Client: The target is an anti-sigma factor antagonist from Methylococcales, possibly just one domain of it: MGNAYESKRKQKETKMKFDERQEQKTIVIRPLEKRLDSYVAEELKVHMKNIVRNGHLHIVLDLSDVEFVDSSGLGAIIATLTALRPQGRLMVCGVSDNVLALFRLTRMDRLIPVMGDTDEALRAMSSE

The starting nanobody is: EVQLVESGGGLVQAGGSLRLSCVASGITSERLEQAWYRQPPGNERDWVATIIRSFTFYADSVKGRFTVSRDNAKNTLYLQMNSLEPEDTATYYCWDHEYDIWGQGTLVTVSS

This is the structural model for those sequences.
């Protein structure tokens, strides 16, 4: 058994995990993290910027697993929005009551549509 | 009538500084998202900087040299440009997301 190979795999396992799927022109990204905070915010930002750099202009961020977002996590989501300007669109879905309250308090729901689930978000993306 | 009016452009030597202003008139509410773009002669409009609430974002080419800020009481967006280089020569535009409007632009010329 290769301990060196398993050590490299464990080092890779400290990175954020995502479920991703392409639906027509839209990519759905689901972070598999309960918290979007200062521990993961930079990695989230880099991941999302790479998605935009790869040519994805319509992004649904599925926050169904996320229970908490602080200012660092919100900053990473906003960075995604700015990377998509002016042509791209960002929507979020699956937000908990606490995360929804954060979006409302900060007025980010005026900039980033908040949908109930991925199906609703995908329908909104296709209708433009 | 809602308008954005840029000012502060001009001719400056390389290494110099300028501060651009963008006054939003006909708007009484606090702005949420605003940005600066620039269009070099004969080229497409490029993103420069964005401010959303207290968050600021910059294009790599201007990071560390330019600072976007806002005075909500004056409904004015600023761009402080330091260490200017000839490649910063462009017409600079401000943009307001909510109204999806642009100013008329202010020309910045950086001479060597």
């Amino acid at each position: 058994m290769g301990n060196a190979y398993e050590s490299k795999r464990k080092q890779k396992e400290t990175k954020m995990k995502f479920d991703e799927r392409q639906e027509q022109k839209t990519i759905v990204i689901r972070p598999l993290e309960k918290r979007l905070d200062s521990y993961v915010a930079e990695e989230l930002k880099v991941h999302m910027k790479n998605i935009v750099r790869n040519g994805h202009l319509h992004i649904v961020l599925d926050l169904s697993d996320v229970e908490f977002v602080d200012s660092s996590g919100l900053g990473a989501i906003i960075a995604t929005l700015t990377a998509l300007r002016p042509q791209g669109r960002l929507m979020v879905c699956g937000v908990s009551d606490n995360v929804l309250a954060l979006f409302r308090l900060t007025r980010m729901d005026r900039l980033i549509p908040v949908m109930g689930d991925t199906d609703e978000a995908l329908r909104a993306m296709s209708s433009e | 009538e809602v308008q954005l009016v840029e000012s502060g452009g001009g001719l400056v030597q390389a290494g110099g500084s300028l501060r651009l202003s963008c006054v939003a008139s006909g708007i009484t509410s606090e702005r949420l998202e605003q940005a600066w773009y620039r269009q070099p002669p004969g080229n497409e409009r490029d993103w420069v900087a964005t401010i959303i609430r207290s968050f600021t974002f910059y294009a790599d080419s201007v990071k560390g040299r330019f600072t976007v800020s806002r005075d909500n009481a004056k409904n004015t967006l600023y761009l402080q440009m330091n260490s200017l280089e000839p490649e910063d020569t462009a017409t600079y535009y401000c943009w307001d997301h909510e109204y999806d409007i642009w100013g008329q632009g202010t020309l910045v010329t950086v001479s060597s």

How does it sit?

Consultant: Structures and binding effects here are all computed, not measured. With each chain numbered sequentially, the binder's CDR2 lies against target helix residues Ile78, Ala79 and Thr82. Binder Leu32 and Ile52 share the target's hydrophobic Met108 and Leu111, with binder Arg53 near target Arg107. Binder Glu33, Trp95 and His97 gather around Arg85 in a target loop.

Client: What does the binder mutation F55Q do?

Consultant: It is predicted to diminish binding sharply. Phe55 in CDR2 rests on target Gly75 and Ile78, whereas the glutamine design has no reliable pose. In this sequence, the ring may supply nonpolar cover that an amide cannot.

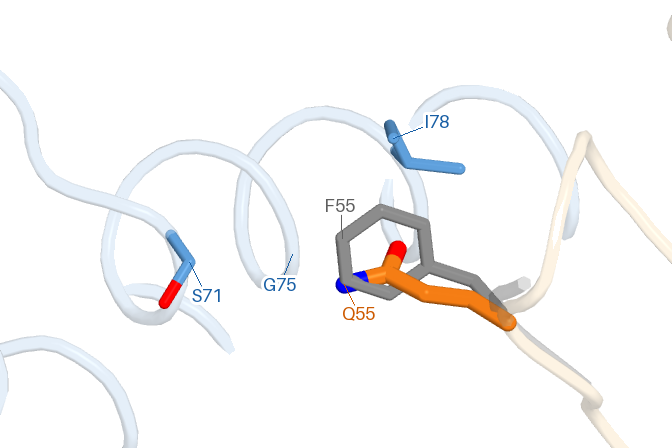
F55Q overlaid on the earlier pose near target Ser71, Gly75 and Ile78, with the old side chain gray, the new one orange and target residues blue. Each close-up shows one of several predicted models, with close polar atoms joined by dashes; some don't hold up in repeat predictions, and the text doesn't count them.

Client: And H97L, in CDR3?

Consultant: Predicted affinity decreases greatly. His97 hydrogen-bonds to target Arg85 and touches Leu111. Leucine cannot make that bond, which may be why no convincing complex emerges.

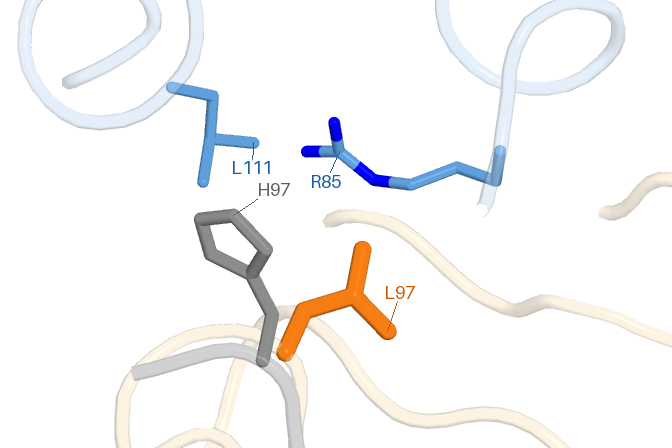
H97L overlaid on the earlier pose beside target Arg85 and Leu111.

Client: What about R31D, E33D and F55S together?

Consultant: That design is predicted to bind much worse, with its placement uncertain. In the parent sequence, Arg31 grazes target Arg107, Glu33 forms a salt bridge with Arg85, and Phe55 covers Gly75 and Ile78. Aspartate shortens the reach at 33 and serine removes the ring at 55, but their effects cannot be separated.

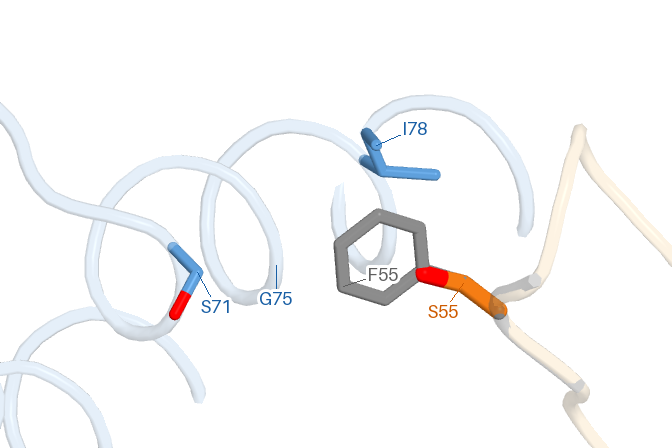
F55S overlaid on the earlier pose near target Ser71, Gly75 and Ile78.

Client: How does L32E fare?

Consultant: The modelled interface deteriorates badly. Leu32 in CDR1 nestles against target Arg107, Met108 and Leu111, and no dependable pose remains with glutamate. Despite the nearby arginine, a charge probably suits this largely hydrophobic spot poorly.

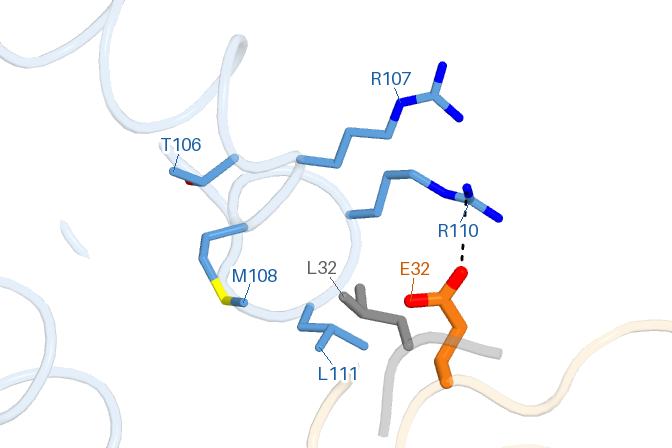
L32E among target Arg107, Met108, Arg110 and Leu111.

Client: And L32K with F55S and H97A?

Consultant: The combination is predicted to impair binding severely. It replaces the side chains that meet target Met108 and Leu111, cover Ile78, and hydrogen-bond to Arg85. The design cannot be placed reliably, and any of these mutations could contribute.

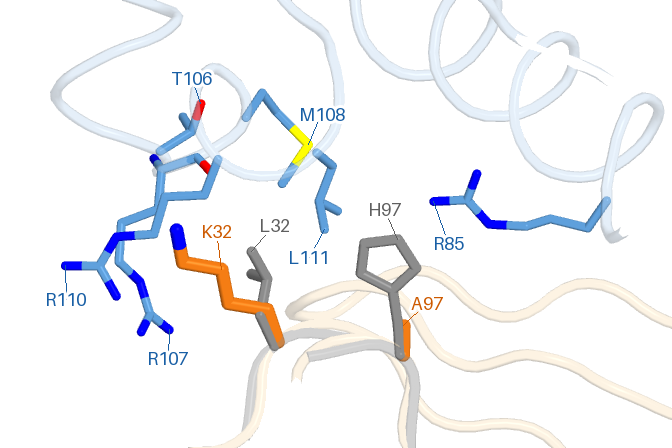
L32K and H97A overlaid on the earlier pose near target Arg85, Met108 and Leu111.

Client: What happens with T50L?

Consultant: Predicted affinity falls steeply. Thr50 in CDR2 sits against target Thr82, while the leucine design finds no clear position. There may be too little room for the longer side chain.

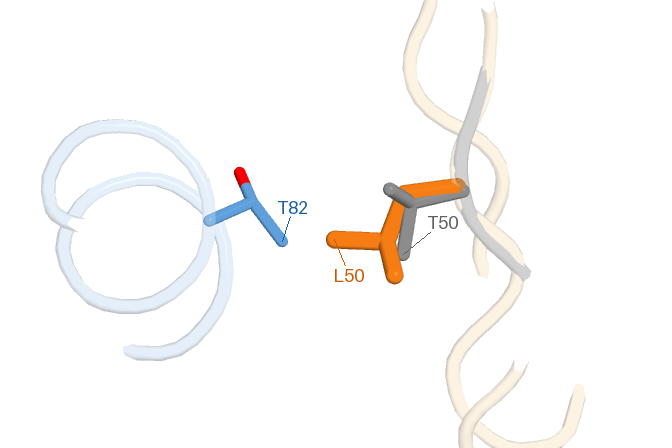
T50L overlaid on the earlier pose beside target Thr82.

Client: What does L32S do?

Consultant: It is predicted to bind far worse, without a trustworthy pose. Serine is small and polar, so it presumably cannot replace leucine's packing against target Arg107, Met108 and Leu111.

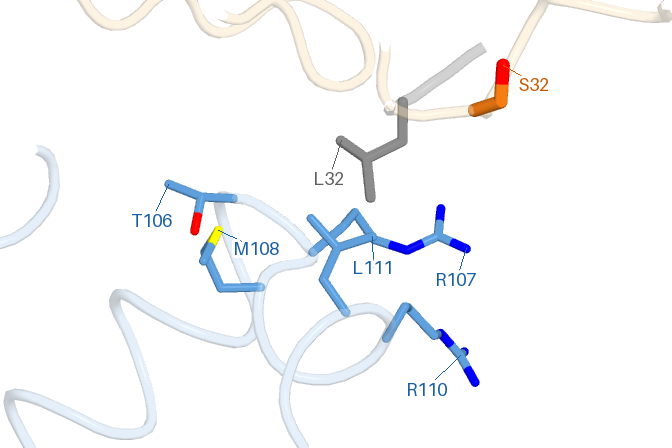
L32S near target Arg107, Met108 and Leu111.

Client: And E33L, also in CDR1?

Consultant: The modelled interface deteriorates greatly. Glu33 pairs with target Arg85 and leans on Leu111. Leucine could offer nonpolar contact but no salt bridge, and the binder's placement becomes uncertain, suggesting that the charge matters.

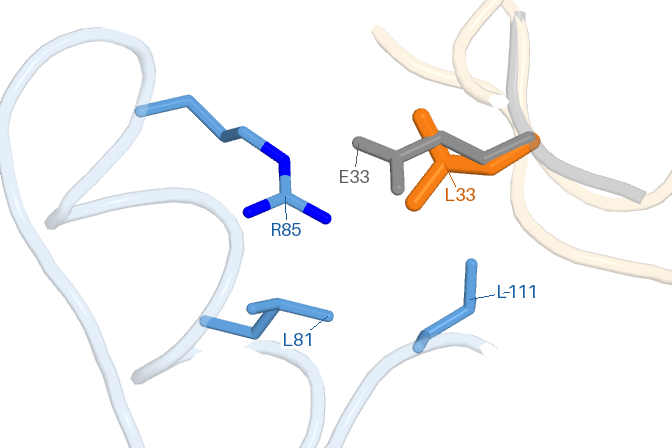
E33L overlaid on the earlier pose near target Leu81, Arg85 and Leu111.

Client: How about L32Y?

Consultant: It is predicted to diminish binding heavily, and no credible pose results. Tyrosine's rigid ring may not fit where leucine meets target Met108 and Leu111. Taken with glutamate and serine, this suggests that both shape and hydrophobicity count at 32.

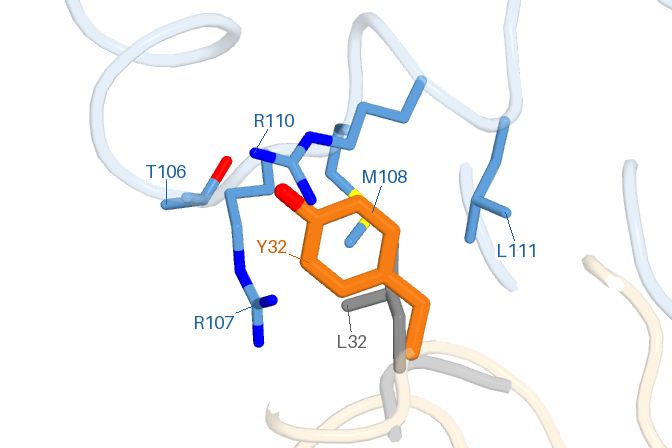
L32Y overlaid on the earlier pose near target Arg107, Met108 and Leu111.

Client: What does R53L do in CDR2?

Consultant: It is predicted to boost binding. Arg53 touches target Thr106 and Met108 but holds its positive charge close to Arg107. Leu53 lies against Arg107, Met108 and Leu111, probably relieving repulsion while suiting the hydrophobic patch. Binder Ile52 trades Met108 for Thr82, and Glu33 and His97 lose touch with Leu111. This design becomes the parent sequence.

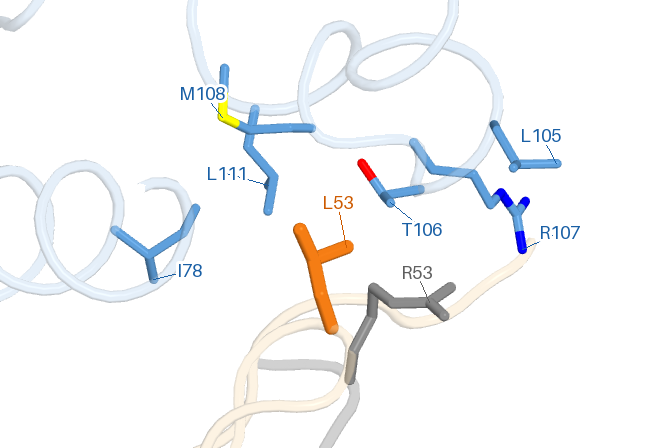
R53L beside target Thr106, Arg107, Met108 and Leu111.

Client: And T50I on that parent sequence?

Consultant: Predicted affinity decreases. Thr50 now only brushes target Thr82. Isoleucine packs against it, but binder Ile52 loses its own contact there. As with leucine, extra bulk may crowd this spot, so threonine stays.

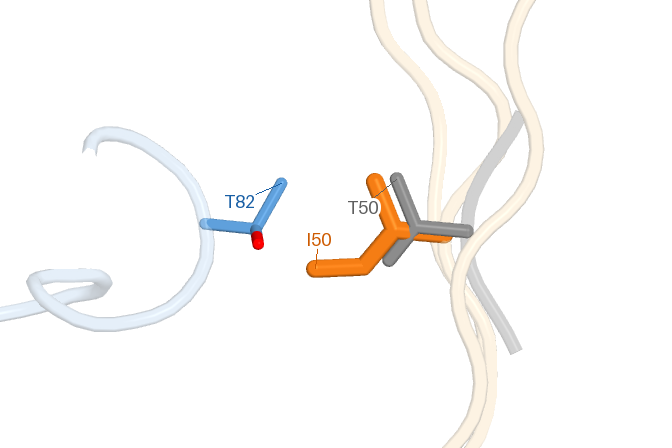
T50I beside target Thr82.

Client: What about S54G, F55Q and H97E together?

Consultant: The modelled interface improves, and this becomes the parent sequence. His97's hydrogen bond to target Arg85 gives way to a Glu97 salt bridge, plus contact with Leu111. Position 54 has no steady target contact before or after, and Gln55 only skims Gly75 and Ile78, where Phe55 covered both and Leu74. Binder Glu33 and Trp95 gain packing on Arg85, and Thr50 on Thr82, while Phe57 leaves Thr82.

The new charge pair is a plausible cause, but no design isolates it. F55Q alone is predicted to impair the starting design's binding, so its effect apparently depends on the surrounding sequence or is outweighed here.

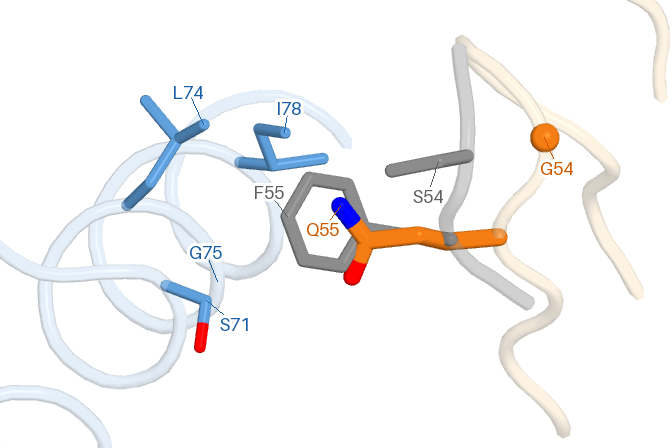
F55Q and S54G near target Ser71, Leu74, Gly75 and Ile78.

Client: How do L32F, I52Q and Q55I fare together?

Consultant: They are predicted to impair binding greatly, leaving the pose unresolved. In the parent sequence, Leu32 meets target Arg110 and Leu111, Ile52 spans Ile78, Thr82 and Leu111, and Gln55 has only glancing contacts. A ring at 32 or an amide at the hydrophobic position 52 could be responsible, though Q55I cannot be excluded.

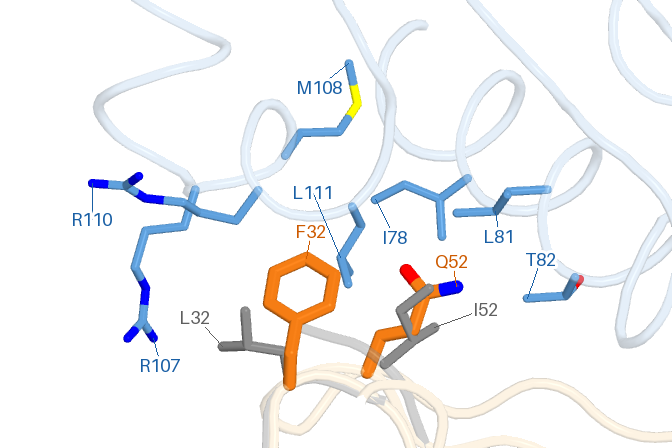
L32F and I52Q overlaid on the earlier pose near target Ile78, Thr82, Arg110 and Leu111.

Client: And E30K, L32F and F57Y?

Consultant: Predicted affinity drops sharply, again without a reliable pose. Glu30 in CDR1 forms a salt bridge with target Arg107, which lysine would tend to repel. The design also enlarges Leu32 and adds a hydroxyl to Phe57, which rests on target Ile78 and Ala79. The individual effects remain unknown.

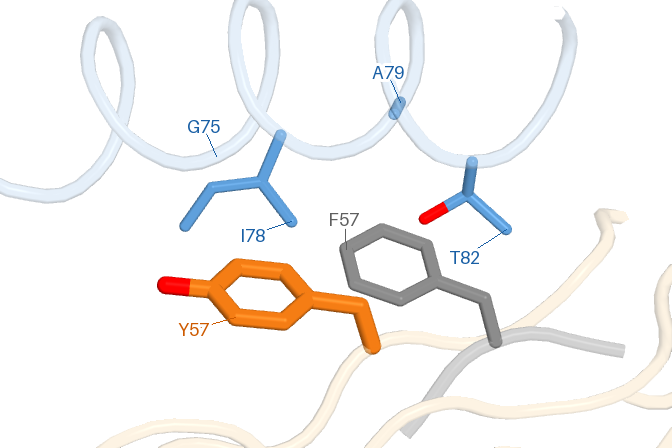
F57Y near target Gly75, Ile78, Ala79 and Thr82.

Client: What does E33Q do?

Consultant: It is predicted to bind much worse. Glu33 both packs against target Arg85 and forms a salt bridge with it, whereas Gln33 touches Leu111 instead. Binder Trp47 also takes up contact with Thr82 as Ile52 loses it. Glutamine is nearly the same size as glutamate, so this points strongly to the negative charge.

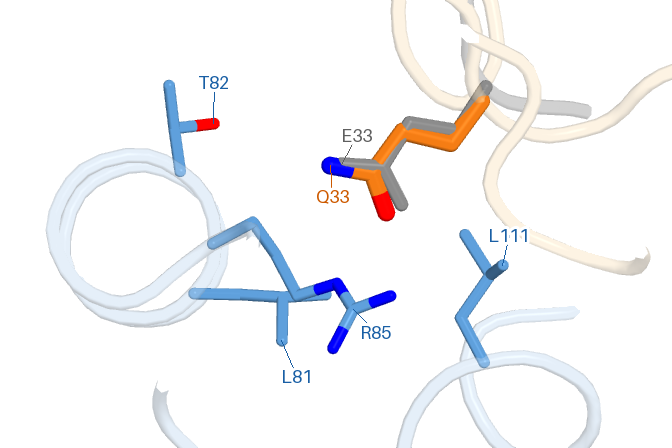
E33Q near target Leu81, Thr82, Arg85 and Leu111.

Client: And I52V?

Consultant: Predicted affinity is essentially unchanged, and the parent sequence stays. Valine keeps target Ile78 but gives up isoleucine's contacts with Thr82 and Leu111. Binder Glu33 picks up Leu111, perhaps compensating for the smaller side chain.

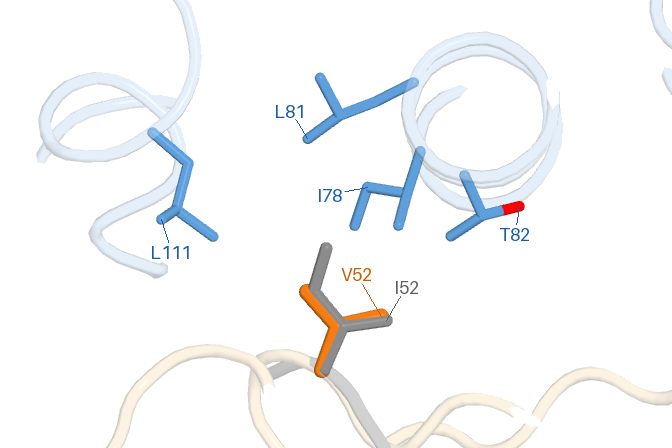
I52V near target Ile78, Thr82 and Leu111.

Client: What about I52L, L53I and F57D?

Consultant: The modelled interface deteriorates severely, and the binder takes a different pose. Residue 52 moves from target Ile78, Thr82 and Leu111 to Leu74, Gly75 and Ile78. Residue 53 moves from Arg107, Met108 and Leu111 to Ile78, Thr106 and Met108. Asp57 makes no lasting contact, where phenylalanine lay on Ile78 and Ala79. A charge may be unwelcome on that nonpolar surface, but the altered branching at 52 and 53 could matter too.

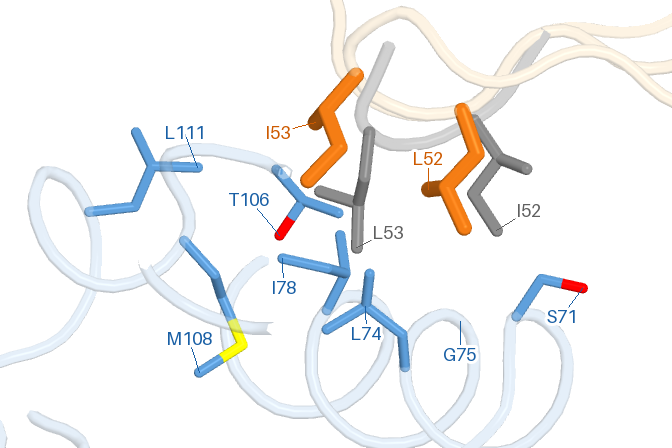
L53I and I52L near target Leu74, Ile78, Thr106 and Met108, with the old binder overlaid on the new pose.

Client: How does F57L fare by itself?

Consultant: It is predicted to improve binding and is carried forward. Leu57 keeps target Ala79 but releases Ile78. Framework Trp47 gains contact with target Thr82 as Thr50 and Ile52 lose it, and Glu33 packs less on Arg85 while keeping its salt bridge. A smaller hydrophobic residue may let the binder settle differently, but the contacts do not clearly explain the gain.

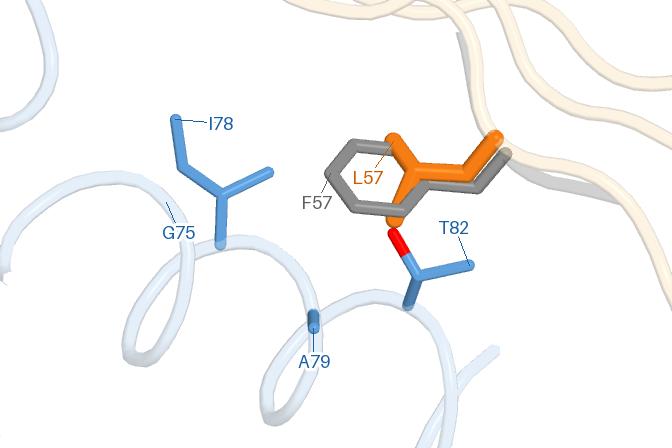
F57L near target Gly75, Ile78, Ala79 and Thr82.

Client: Which design is best overall?

Consultant: The one carrying R53L, S54G, F55Q, F57L and H97E. It is predicted to bind far better than the start, with a confidently modelled interface. Its sequence is: EVQLVESGGGLVQAGGSLRLSCVASGITSERLEQAWYRQPPGNERDWVATIILGQTLYADSVKGRFTVSRDNAKNTLYLQMNSLEPEDTATYYCWDEEYDIWGQGTLVTVSS

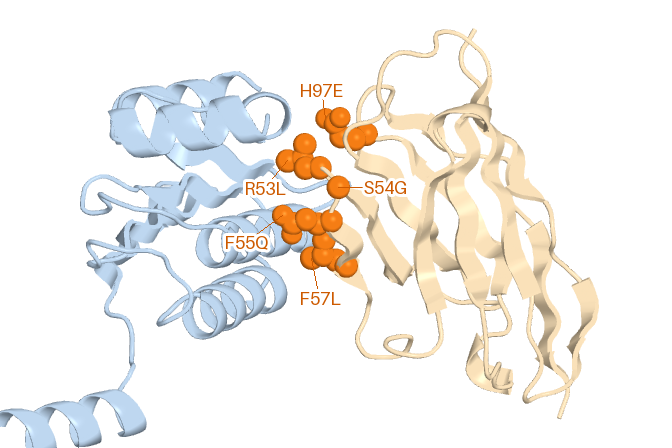
The final complex, with the target pale blue, the binder pale orange and side chains that differ from the start as orange spheres.

Client: So what does this target want from a binder?

Consultant: The predictions favor acidic partners for its arginines and aliphatic side chains for its hydrophobic patch. Binder Glu33 and Glu97 pair with target Arg85, and Glu30 with Arg107, the evidence being clearest for Glu33. Leucines at 32 and 53, with isoleucine or valine at 52, cover the surface formed by target Ile78, Met108 and Leu111. Leucine is preferred to phenylalanine at 57, over target Ala79. Binder Tyr37, Trp95 and Trp102 lie against target Pro86, and Trp47 against Thr82, though these positions are untested.

The predictions argue against neutralizing Glu33, a positive charge at 53 near target Arg107, polar or aromatic replacements for Leu32, leucine at 97, and extra bulk at 50. Glutamine at 55 is supported only alongside the other mutations that accompany it.